The target was the C-terminal region of TonB.

Target sequence: MARRRIQLVWLVAALLLVCSARARAEEEKVNTIREAIAKIGSCWKPPPLARANPIDITVIVSFNRAGEILGRPRITYESEQATDNDRVEYRVAVMEALQRCSPMPFTDSMAGAVAGRPFAIQFHNRKPPPPQPTEKRAWLTPKIL

Starting minibinder sequence: ESMEEKIKKYLKKGSARELGRLYEKAKKKSKKEKEEFERLLKKYAKELGFDYEKYEWLLAFFQ

All structures and binding outcomes described here were predicted by computer, not measured.

## Round 1: positions 56 and 61

Together, E56K and F61Y were predicted to weaken binding. The binder's Glu56 had formed a salt bridge with target Arg72, while its Phe61 lay against target Val59, Pro73, Ile75, Arg91, Val94 and Met95. The variant could not be placed reliably. Either a lysine facing arginine or a hydroxyl in a largely nonpolar site might have been responsible, and neither edit was kept.

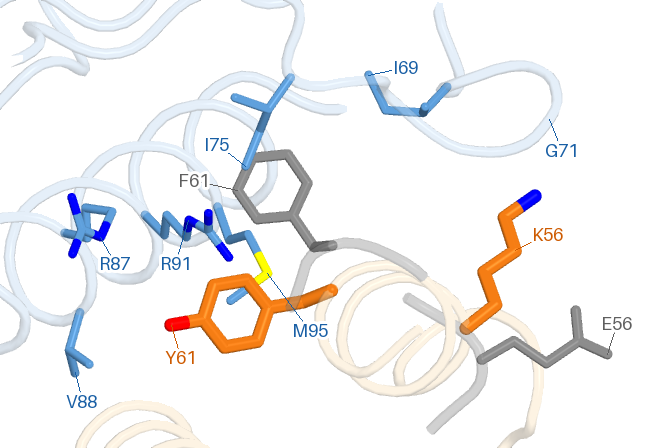
F61Y and E56K near target Ile75, Arg91 and Met95, with old side chains in gray, new ones in orange and target residues in blue. Only one of the repeated predictions is pictured each time, with dashes for its possible hydrogen bonds; only those that persist from model to model count as bonds in the text.

## Round 2: position 21

R21K left predicted binding essentially unchanged. In the binder's second helix, lysine preserved the salt bridge to target Glu89 but lost arginine's contact with target Val88, suggesting that the charge mattered more. The baseline retained Arg21.

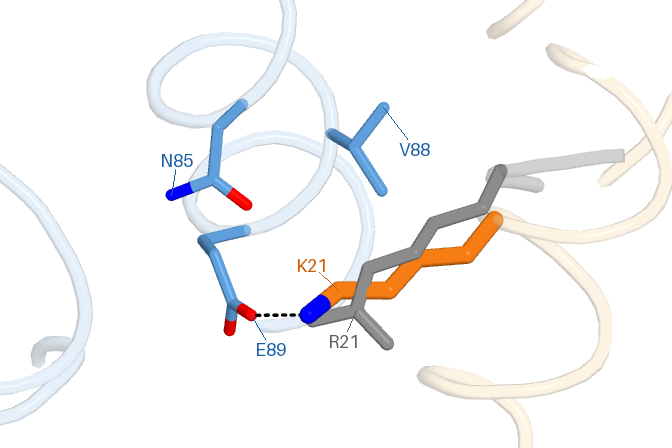
R21K beside target Asn85, Val88 and Glu89.

## Round 3: positions 17 and 57

With R17L and W57Q, the modelled interface improved greatly. The binder's Arg17 had paired with target Glu89 but sat near the similarly charged target Arg51. Leucine gave up both charge interactions while still resting against target Glu89 and Val92. In the fourth helix, Trp57 had spread over target Ile69, Pro73, Met95, Leu98 and Gln99, whereas the smaller glutamine lay against Met95 and hydrogen-bonded to Gln99.

The binder's Ala16, Lys54 and Leu58 also gained contacts with target Glu96, Gln99 and Val92, respectively, although its Arg21 left Val88. This round could not apportion the benefit between the edits, and both entered the baseline.

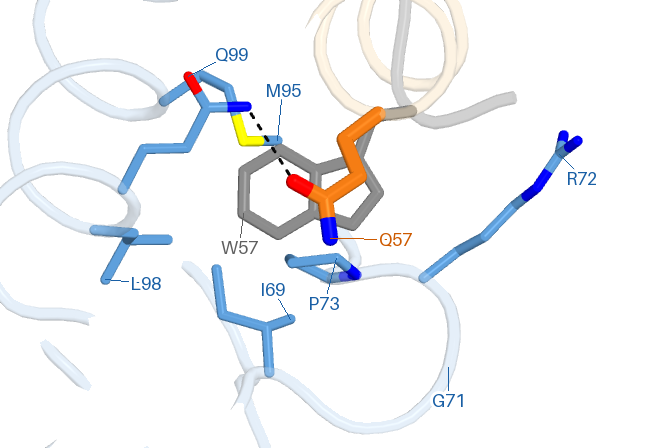
W57Q among target Ile69, Pro73, Met95, Leu98 and Gln99.

## Round 4: position 61

The F61I variant was expected to be a much weaker binder. Isoleucine maintained the backbone hydrogen bond with target Arg91 and the contacts with target Ile75, Val94 and Met95, but no longer reached Val59 or Pro73. Hydrophobicity alone seemed insufficient without the reach of the ring, and Phe61 stayed.

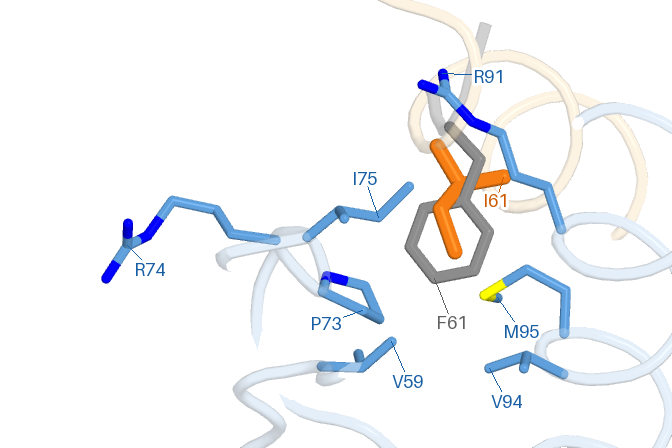
F61I with target Val59, Pro73, Ile75, Arg91, Val94 and Met95.

## Round 5: position 54

K54Q came out far behind in the prediction. The binder's Lys54 had leaned against target Gln99 and shared a backbone hydrogen bond with it. With glutamine, no dependable binding arrangement emerged. Lysine's length or charge may have mattered, though the contacts did not establish this. The edit was discarded.

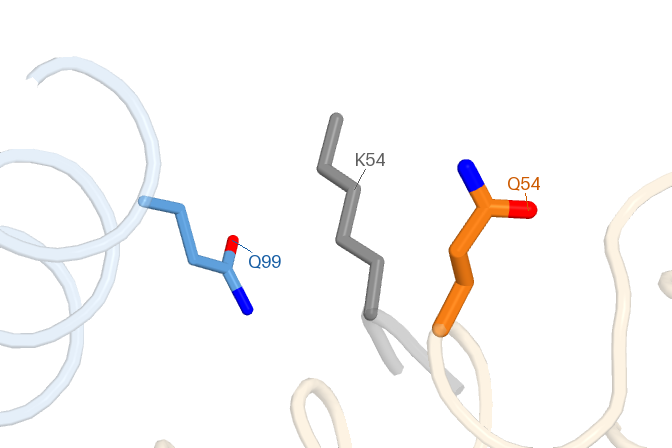
K54Q near target Gln99, with the variant superimposed on the earlier design's pose.

## Round 6: position 17

The modelled interaction got weaker with the reversion L17R. Arginine recovered its salt bridge to target Glu89 but again lay against the positive target Arg51. The binder's Arg21 gained a hydrogen bond to target Asn85, while its Ala16 lost touch with target Glu96. This isolated a benefit of Leu17, plausibly the avoidance of charge repulsion, and leucine was retained.

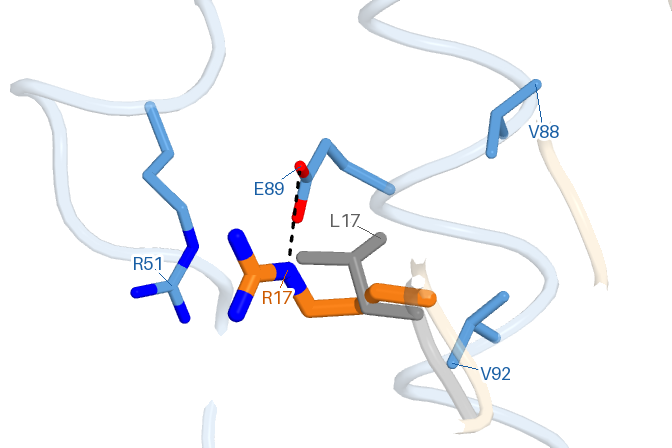
L17R with target Arg51, Val88, Glu89 and Val92.

## Round 7: position 21

R21M was predicted to weaken binding sharply. Methionine could not replace the salt bridge to target Glu89 and only grazed target Asn85 and Val88. The binder shifted, and its Glu56 separated from target Arg72. Since lysine had been tolerated, a positive charge here appeared to anchor the binder despite the nearby target Arg51. Arg21 stayed.

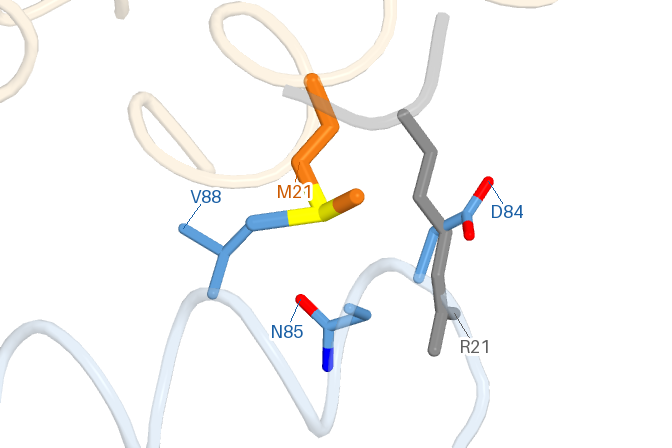
R21M near target Asp84, Asn85 and Val88, with the old binder overlaid on the new pose.

## Round 8: position 56

Under E56P, the modelled interface deteriorated severely. The edit removed the carboxylate that paired with target Arg72, and the binder's position became uncertain. Proline also lacks the amide hydrogen used in helical hydrogen bonding, so distortion of the fourth helix may have compounded the lost charge. It was not adopted.

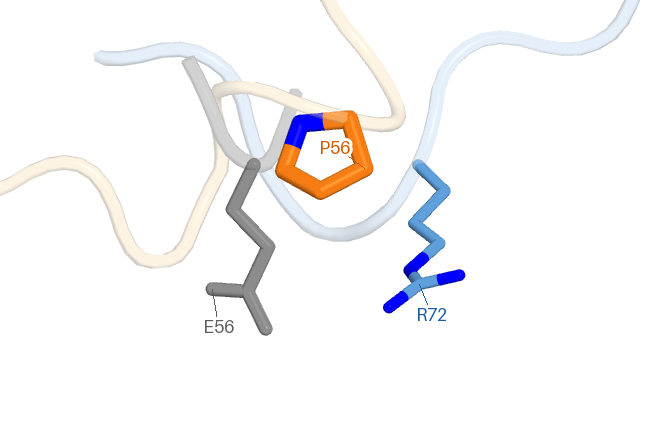
E56P beside target Arg72, with the variant superimposed on the earlier design's pose.

## Round 9: position 16

A16F was predicted to strengthen binding. In the binder's second helix, alanine had touched only target Glu96, whereas phenylalanine extended to Gln99 as well. The ring probably covered more of the nonpolar stems of these polar side chains. The binder's Glu56 also settled against target Arg72, and Phe16 joined the baseline.

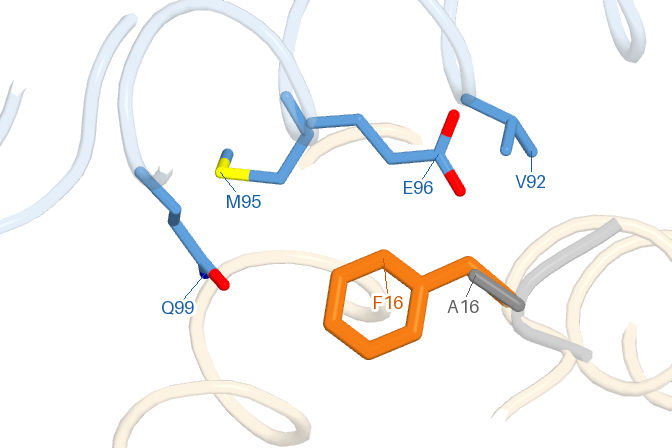
A16F with target Val92, Met95, Glu96 and Gln99.

## Round 10: position 50

F50L made no appreciable difference to the modelled interaction. This position lay in a binder loop, where neither side chain made lasting contact with the target, consistent with the neutral result. Phe50 remained.

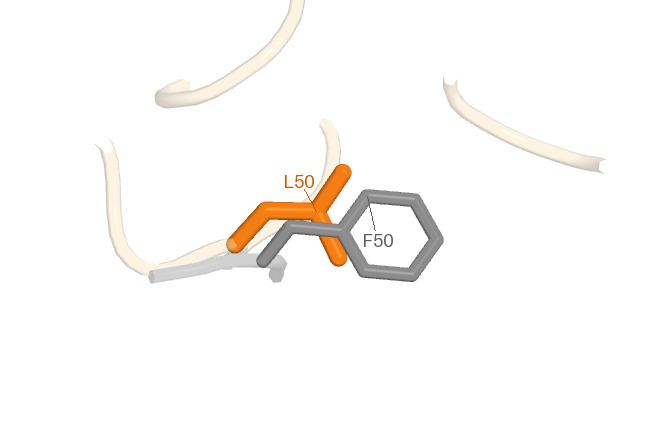
F50L, with no target residue near enough to be drawn.

## Round 11: position 58

With L58I, the design was expected to be a far weaker binder. Both isomers contacted target Val92 and Met95, but the binder moved. Its Ala60 gained a backbone hydrogen bond with target Arg72, and its Phe61 reached target Ile69 and Leu98. Meanwhile, its Phe16 lost target Glu96 and Gln99, and its Leu17 lost target Glu89. Isoleucine's branch near the backbone may have repositioned the fourth helix at the expense of the second. Leu58 was kept.

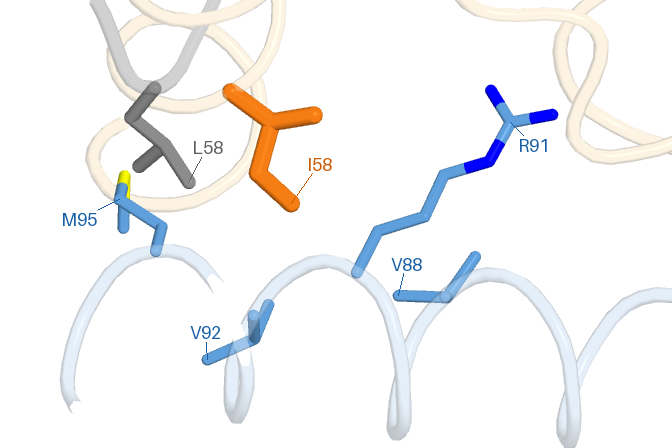
L58I with target Val88, Arg91, Val92 and Met95.

## Round 12: positions 24 and 54

E24L combined with K54L fell well behind in the prediction. The binder's Glu24 had only brushed target Val88 and Arg91, while its Lys54 had engaged target Gln99. The variant had no well-defined placement. The result echoed K54Q, but a contribution from E24L could not be excluded. Both edits were dropped.

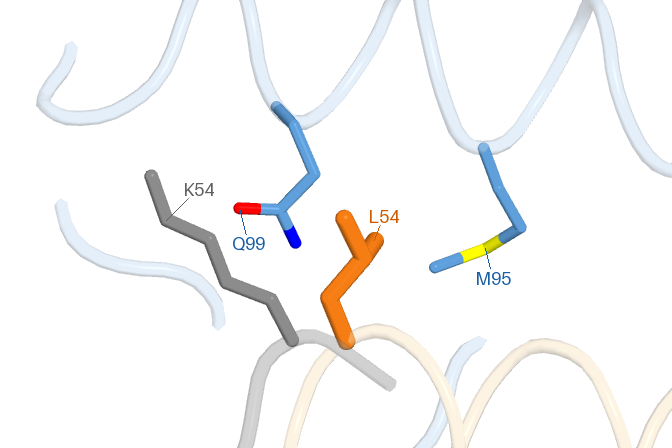
K54L near target Met95 and Gln99.

## Round 13: position 28

The modelled interaction became much weaker after K28F. Lysine, in the binder's second helix, had formed a salt bridge with target Asp84, whereas phenylalanine found no consistent partner. The site apparently favored a complementary charge over hydrophobic bulk, and the baseline kept Lys28.

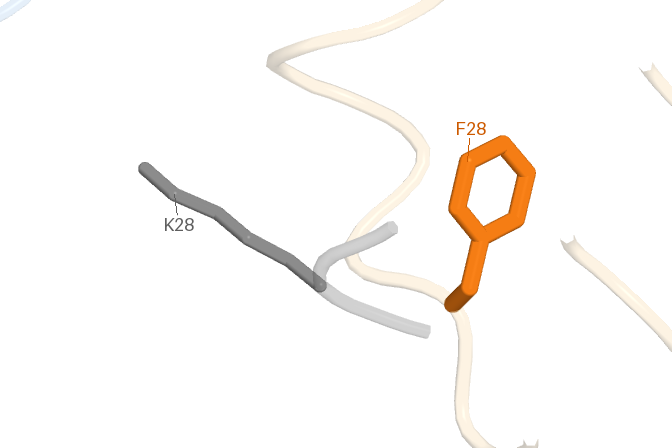
K28F, with the old binder overlaid on the new pose and no target residue close enough to show.

## Round 14: position 62

F62D was predicted to weaken binding substantially. Near the end of the binder's fourth helix, Phe62 had covered target Val88, Arg91 and Val92. The aspartate variant could not be positioned with confidence. A short, charged side chain was probably a poor replacement for a ring against the valines, even with an arginine nearby. The edit was set aside.

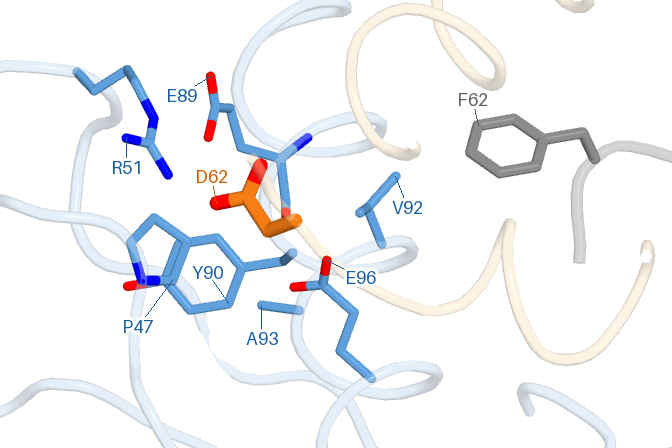
F62D near target Arg51, Glu89, Val92 and Glu96, with the variant superimposed on the earlier design's pose.

## Round 15: positions 60 and 62

The modelled interface deteriorated markedly with A60V and F62Y. The binder's Ala60 had rested against target Arg72, and its Phe62 against target Val88, Arg91 and Val92. No reliable complex was obtained. Valine's bulk and lower helix propensity, or tyrosine's added hydroxyl, could have been the cause. Neither was carried forward.

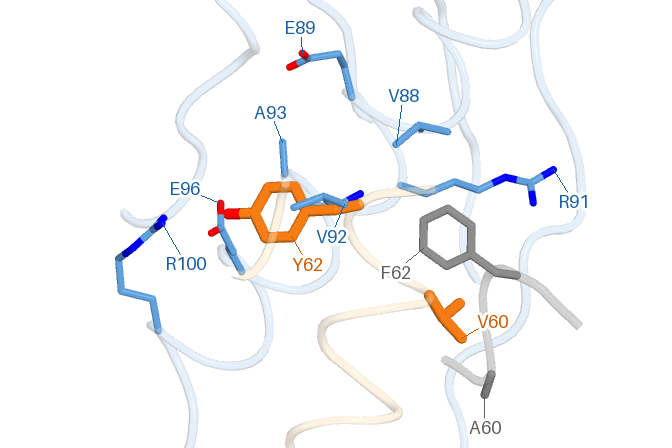
F62Y and A60V near target Val88, Arg91 and Val92, with the variant superimposed on the earlier design's pose.

## Round 16: position 20

G20A came out ahead in the prediction. The binder's Gly20 had grazed target Val88, and alanine lightly touched Val92 too. The neighboring binder Arg21 gained a hydrogen bond to target Asn85. Because the added contact was slight, alanine may also have helped by steadying the second helix. The edit was kept.

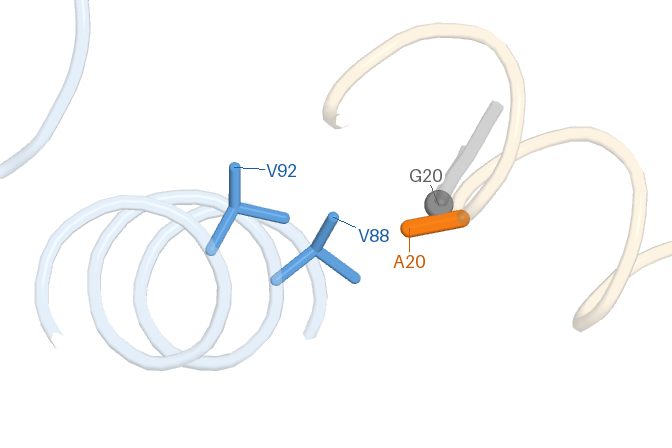
G20A beside target Val88 and Val92.

## The resulting design

The best design carried A16F, R17L, G20A and W57Q. It had a confidently modelled interface and was expected to be a much stronger binder than the starting design.

Final sequence: ESMEEKIKKYLKKGSFLELARLYEKAKKKSKKEKEEFERLLKKYAKELGFDYEKYEQLLAFFQ

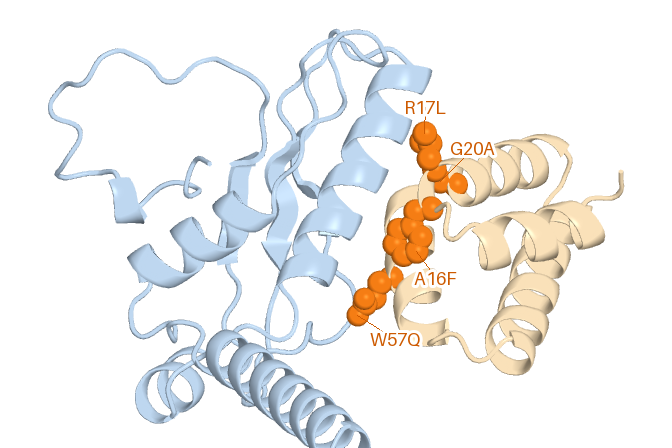
The final complex, with the target in pale blue, the binder in pale orange and side chains differing from the start as orange spheres.

## What the predictions favored

The predictions favored a nonpolar center contributed by the binder's fourth helix: Phe61 reaching from target Met95 to Val59 and Pro73, Phe62 over target Val88 and Val92, and Leu58 against target Val92 and Met95. Shape mattered, as isoleucine served poorly at both 58 and 61. On the binder's second helix, they favored an aromatic ring at 16, leucine over arginine at 17 and alanine over glycine at 20.

Around this center, the preferred binder residues were a positive side chain at 21 for target Glu89, Lys28 for target Asp84, Glu56 for target Arg72, and Lys54 beside target Gln99. Gln57 also engaged target Gln99, although it was introduced only together with Leu17. The predictions argued against removing these salt bridges, putting arginine at 17 beside target Arg51, or placing proline at 56 or aspartate at 62. Tyrosine at 61 or 62 fared poorly too, but was tested only alongside other edits.